# Side-chain edits at a nanobody interface with a DUF5666 protein

The nanobody covered a surface of strands, loops and a helical edge on a DUF5666 domain-containing protein from Gammaproteobacteria. An acidic loop lay within this patch, with aromatic and aliphatic side chains nearby.

Target sequence: MKAIKLIAIATLFSTSSIYAATLTTKVTSKLEWTEEGAYFSSSKGDISIYTVGISPKQFKSLNSLKKGDCVLITAKDSKLKKQQGTISIMEFQNAKKVTCK

Starting nanobody sequence: QVQLQESGGGLVQAGGSLRLSCAASGRTSGITRMGWYRQAPGKEREFVATIANYILIKYADSVKGRFTISRDNAKNTVYLQMNSLKPEDTAVYYCAARSLPPTGRTRGRSKGTDYWGQGTQVTVSS

Folding the sequences together gives this model.
Amino acid sequence: MKAIKLIAIATLFSTSSIYAATLTTKVTSKLEWTEEGAYFSSSKGDISIYTVGISPKQFKSLNSLKKGDCVLITAKDSKLKKQQGTISIMEFQNAKKVTCK
Amino acid sequence: QVQLQESGGGLVQAGGSLRLSCAASGRTSGITRMGWYRQAPGKEREFVATIANYILIKYADSVKGRFTISRDNAKNTVYLQMNSLKPEDTAVYYCAARSLPPTGRTRGRSKGTDYWGQGTQVTVSS
Repeated sequence: MKAIKLIAIATLFSTSSIYAATLTTKVTSKLEWTEEGAYFSSSKGDISIYTVGISPKQFKSLNSLKKGDCVLITAKDSKLKKQQGTISIMEFQNAKKVTCK
Repeated sequence: QVQLQESGGGLVQAGGSLRLSCAASGRTSGITRMGWYRQAPGKEREFVATIANYILIKYADSVKGRFTISRDNAKNTVYLQMNSLKPEDTAVYYCAARSLPPTGRTRGRSKGTDYWGQGTQVTVSS
């Protein structure tokens, strides 16, 4: 009698821990849209967001921003670092209006 | 790498309406702009409408107020609603898409690749 060994393949479901970088800032200009990005000035520097392929929800979160709003931006970028006056965001996740403090 | 398929063309009487659709397939994640161009017999191809980023919409002066471009990014599809059609709108209508590389620029103009559909005939009779 041949014993059939069932090899249990443990499928590793890695639930990605989403480590979102965050930025809270005050919008100081009108949003500018280009083919590949959204841009605005802020209290912490110019904000440049790569927007190719974003969802309707992501678009609405950005397009709702007006001069004077305070916003919490979340992104999957490992760091949001200002270089030459600009913070470039390549993996934008969401923008949420928050209370200006 | 990107295929565009138009539909919705046909014959319509002046004053009528048509809705064109263009579905993109293949490597669509880099598509930034989609639009419509048209070519009447004996004329150069001319711009009709484009849309990018949900909000960057342009029209040719000859179609403003009559045509509406829209886009469903979930379906990779662009639409052209054509109302109040005139015999002068008779042409082959071409869908176009512009794709940028995934590592493209964040600001300013980036070099991209343009794709064209095969065209769909629109004929507006008197």

At the start, binder R33 and R98 formed salt bridges with target E35. CDR2 lay against target W33, P56 and F59, while CDR3 reached target E32, E36, Y39 and Y50. All structures were computed, and the effect of each edit was inferred from the predicted interface rather than measured. Each design was compared with its parent, the best design up to that point.

## T32→A

Predicted binding was stronger with T32→A in CDR1, and this design became the parent. Alanine gave up threonine's hydrogen bond and packing with target E35 but still touched target V52. Binder Y54 gained contact with target I54 and S55, and the backbone of binder L100 formed a hydrogen bond to target Y50. The smaller residue may have let neighbouring loops settle closer.

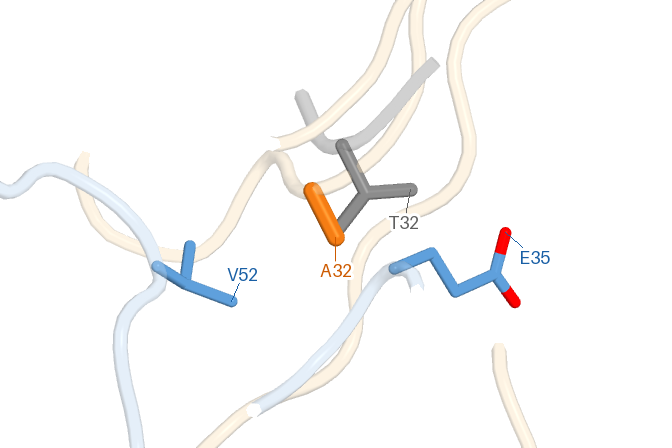
T32→A beside target E35 and V52, with the old side chain gray, the new one orange and target residues blue. Throughout, dashed lines are the polar contacts of just the one model drawn; the text counts only contacts that most of the models share.

## G104→I + S110→W

The CDR3 pair G104→I + S110→W underperformed in silico and was dropped. Where glycine had only grazed the target, isoleucine met target Y39, S48, I49, Y50 and M90, while tryptophan preserved a hydrogen bond to target E36. However, binder L100 lost its backbone bond to target Y50. Added bulk at either position may have displaced the loop.

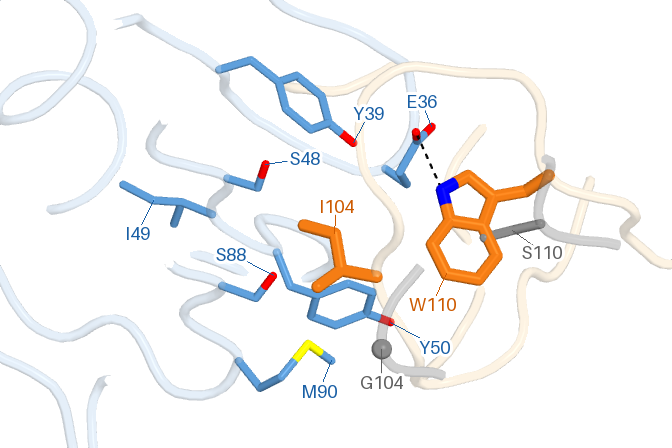
G104→I + S110→W with target E36, Y39, S48, I49, Y50, S88 and M90.

## N53→D + G104→E

Predicted affinity was lower for N53→D + G104→E. Binder N53 had rested against target W33 and hydrogen-bonded to target T51 and the backbone of T34 and E35. Aspartate, whose side chain lacks an amide donor, kept only glancing contacts, and binder E104 found no stable partner. Either new charge may have been unwelcome near an acidic surface.

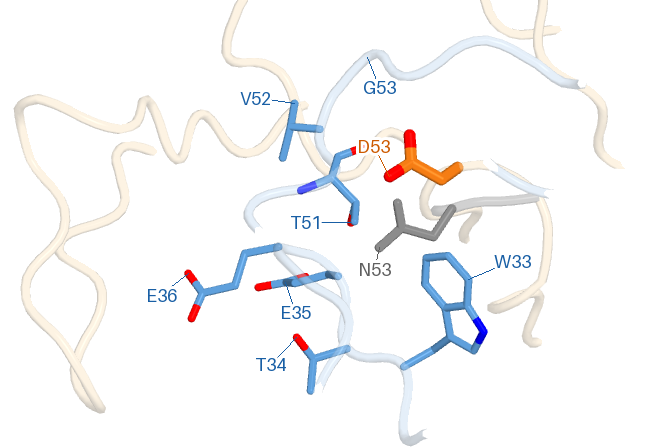
N53→D among target W33, T34, E35 and T51.

## Y54→G

Y54→G in CDR2 was predicted to destabilize the complex greatly. The tyrosine had covered target I54, S55, P56 and F59 and hydrogen-bonded to the backbone of target I54. The glycine variant could not be placed reliably, plausibly because an anchor had been removed.

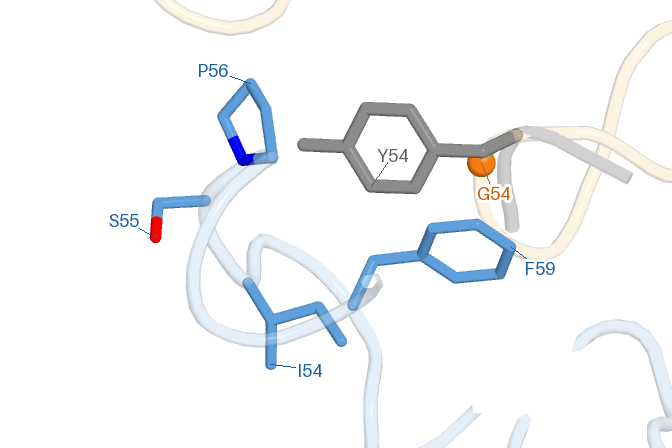
Y54→G laid onto the parent's pose, with target I54, S55, P56 and F59.

## S29→F

S29→F left predicted binding essentially unchanged and was not kept. The CDR1 serine had only brushed target V52, and phenylalanine made no lasting contact. A new hydrogen bond from binder N73 to the backbone of target I54 brought no evident benefit.

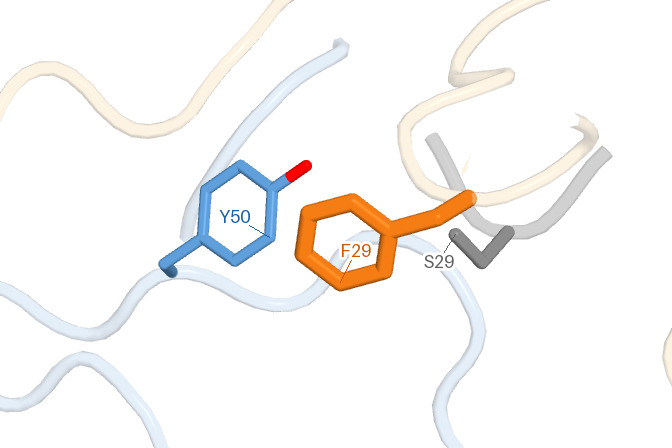
S29→F shown with target Y50.

## A52→V

With A52→V, predicted binding was far weaker. Binder A52 had sat against target E35, whereas the valine design had no dependable placement. A branched side chain probably did not fit so near the acidic loop.

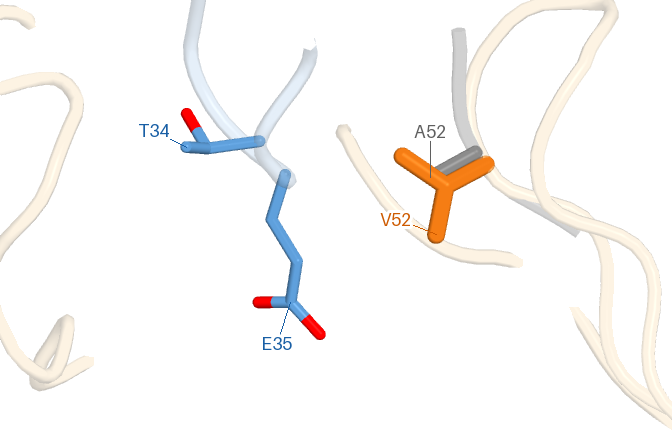
A52→V beside target T34 and E35.

## R105→F + T106→H

R105→F + T106→H outperformed the parent in silico, and both edits were carried forward. Arginine had lacked a consistent partner, but phenylalanine lay against target E36, G37, Y39, S48, I49, Y50 and M90. Histidine made only marginal contact, losing threonine's backbone hydrogen bond to target Y39. An aromatic ring suits this tyrosine-lined patch, although neither edit was tested alone.

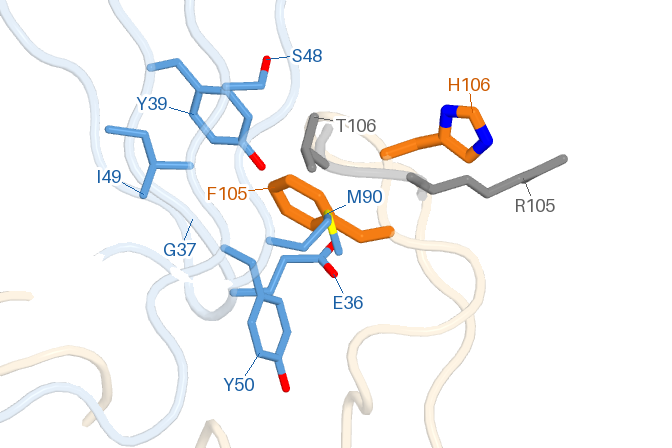
R105→F + T106→H with target E36, G37, Y39, S48, I49, Y50 and M90.

## I55→Y

I55→Y was expected to reduce affinity. Tyrosine touched target W33 and F59, as isoleucine had, but its neighbours suffered: binder N53 lost target W33 and its bond to T51, and binder Y54 lost its packing with target I54. The larger ring seems to have pushed CDR2 out of position.

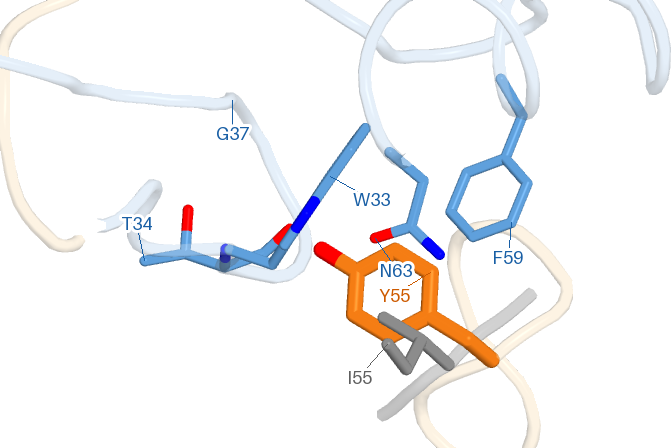
I55→Y near target W33, F59 and N63.

## S110→G

Predicted affinity held about level after S110→G, so the parent stayed. Glycine kept the backbone hydrogen bond to target E36 but lost the side-chain one, and the salt bridge between binder R98 and target E35 disappeared. Those interactions appeared dispensable in this setting.

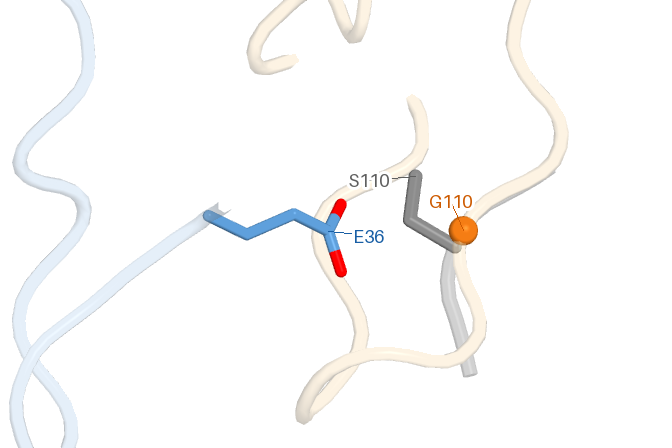
S110→G beside target E36.

## N53→Y

N53→Y underperformed severely in silico. The variant's position on the target was uncertain, so its contacts could not be read. A bulky ring presumably could not reproduce asparagine's close hydrogen bonding to target T51 and the backbone of T34 and E35.

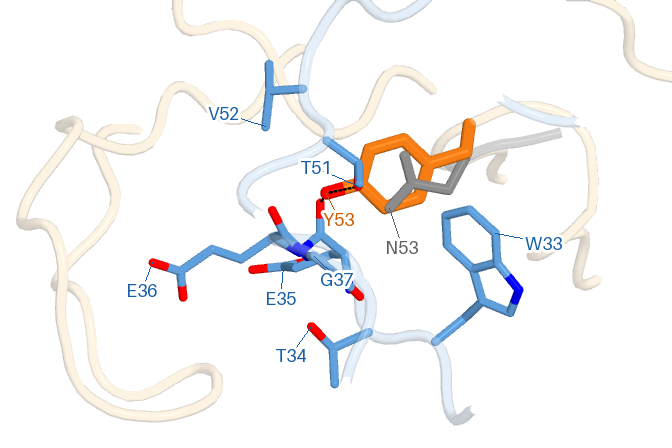
N53→Y among target W33, T34, E35 and T51.

## Y54→L

Y54→L gave weaker predicted binding. Leucine retained the nonpolar contacts with target P56 and F59 but lost target I54 and S55, including the backbone hydrogen bond. Hydrophobic bulk alone apparently could not replace tyrosine's ring and hydroxyl.

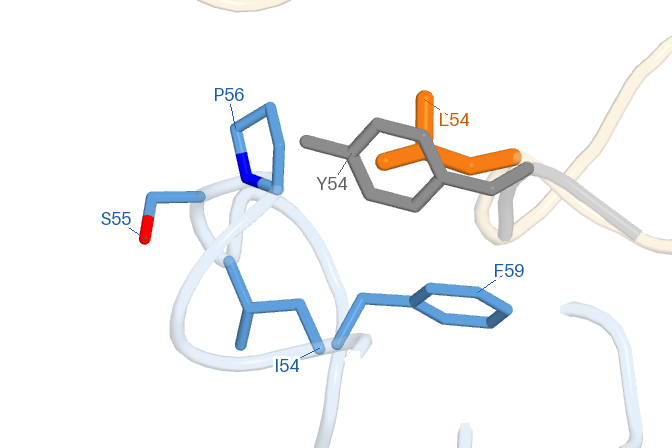
Y54→L against target I54, S55, P56 and F59.

## Y54→R

Predicted affinity was also lower with Y54→R. Although long and able to donate hydrogen bonds, arginine kept only target P56 and F59. Together with the glycine and leucine designs, this suggested that covering those residues helped, but that a full fit depended on tyrosine's geometry.

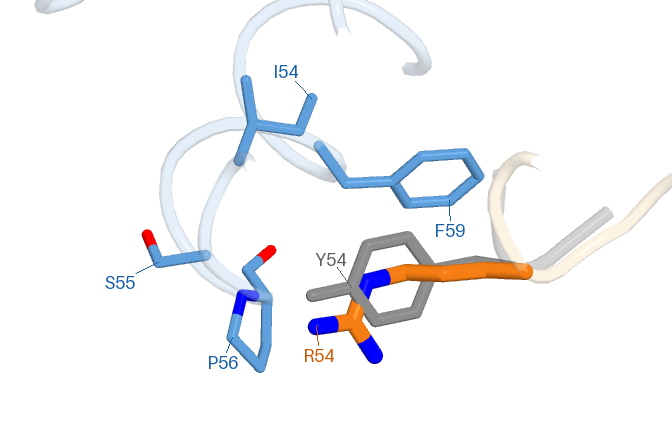
Y54→R against target I54, S55, P56 and F59.

## I31→V + P101→F

I31→V + P101→F was predicted to destabilize the complex. Binder position 31 still skimmed target V52, while phenylalanine lost proline's faint contact with target Y50. Binder L100 lost its packing with target E35 and its bond to Y50, and binder F105 left target G37. Removing a rigid proline may have loosened CDR3, though the valine's share was unknown.

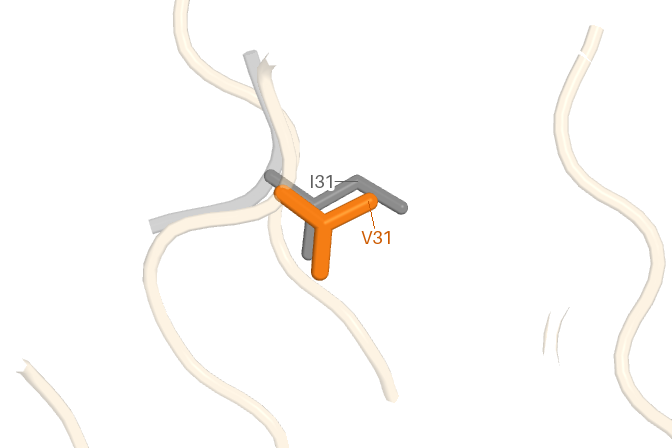
I31→V, with no target residue close enough to be drawn.

## P101→M + G108→Y

The design carrying P101→M + G108→Y underperformed in silico. Both original residues had lightly touched the target, and neither replacement engaged it steadily. Binder L100 again lost its bond to target Y50, and binder F105 lost target E36 and G37. This was consistent with a shaping role for the proline, without isolating it.

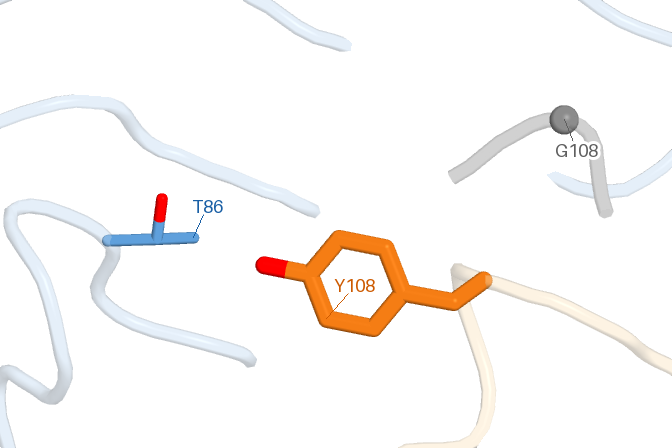
G108→Y with target T86, the parent laid onto the new pose.

## G30→A

G30→A made no appreciable difference to predicted binding and was not adopted. Alanine, like glycine, stayed at the fringe of target Y50 and V52, where a methyl group seemed to add little.

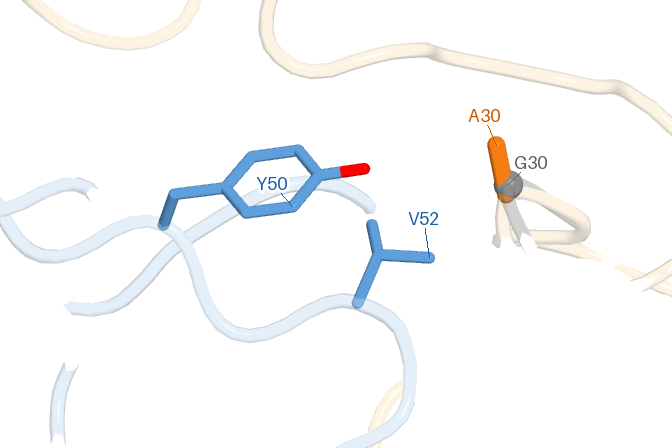
G30→A near target Y50 and V52.

## I55→S + R107→H

I55→S + R107→H was expected to reduce affinity sharply. Serine kept target F59 but lost W33, and histidine kept target Y39 but lost the salt bridge to E32. Nonpolar packing in CDR2 and charge pairing in CDR3 were removed together, so their costs could not be separated.

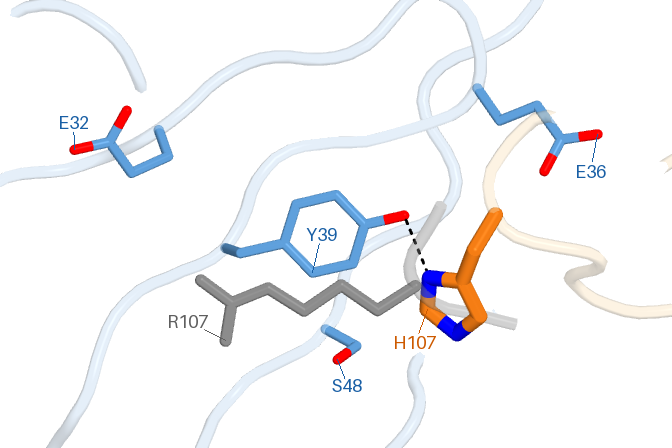
R107→H with target E32, E36, Y39 and S48.

## L100→V

Predicted affinity was higher with L100→V, which was retained. Valine gave up target E35 but kept E36 and the backbone hydrogen bond to target Y50. Binder A32 traded target V52 for E36, binder L56 gained target E35, and binder S110 added packing with target E36. The shorter side chain may have allowed a closer fit around the acidic loop.

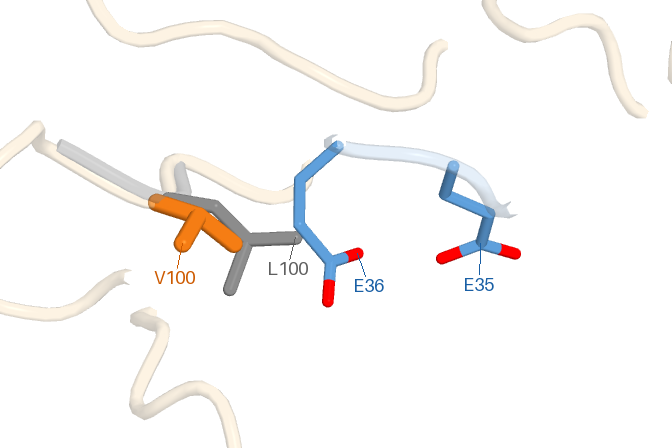
L100→V beside target E35 and E36.

## T32→A + L100→V + R105→F + T106→H

The best design overall combined these edits. Its predicted binding was far stronger than that of the start, and its interface was modelled with moderate confidence.

Final nanobody sequence: QVQLQESGGGLVQAGGSLRLSCAASGRTSGIARMGWYRQAPGKEREFVATIANYILIKYADSVKGRFTISRDNAKNTVYLQMNSLKPEDTAVYYCAARSVPPTGFHRGRSKGTDYWGQGTQVTVSS

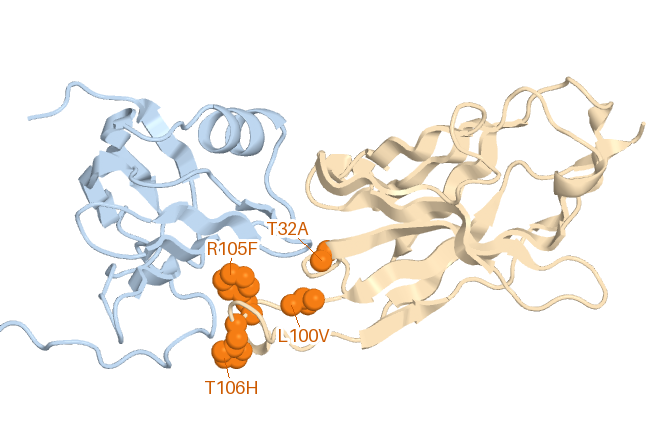
The final complex, with the target pale blue, the binder pale orange and side chains that differ from the start as orange spheres.

The predictions favored a closely fitted CDR2: a small A52 against target E35, the N53 amide for hydrogen bonding to the target backbone, Y54 spanning target I54, S55, P56 and F59, and an aliphatic I55 against target W33 and F59. Around the acidic loop, they preferred compact alanine and valine at binder positions 32 and 100. The best design also paired binder R33 and R98 with target E35 and binder R107 with target E32, and placed aromatic F105, introduced with H106, on the patch formed by target Y39, Y50 and M90.

The predictions argued against extra bulk at binder positions 52, 53 and 55, and against replacing binder Y54. Less directly, paired edits cautioned against adding acidic residues, replacing binder P101 or R107, or losing the backbone hydrogen bond from binder position 100 to target Y50.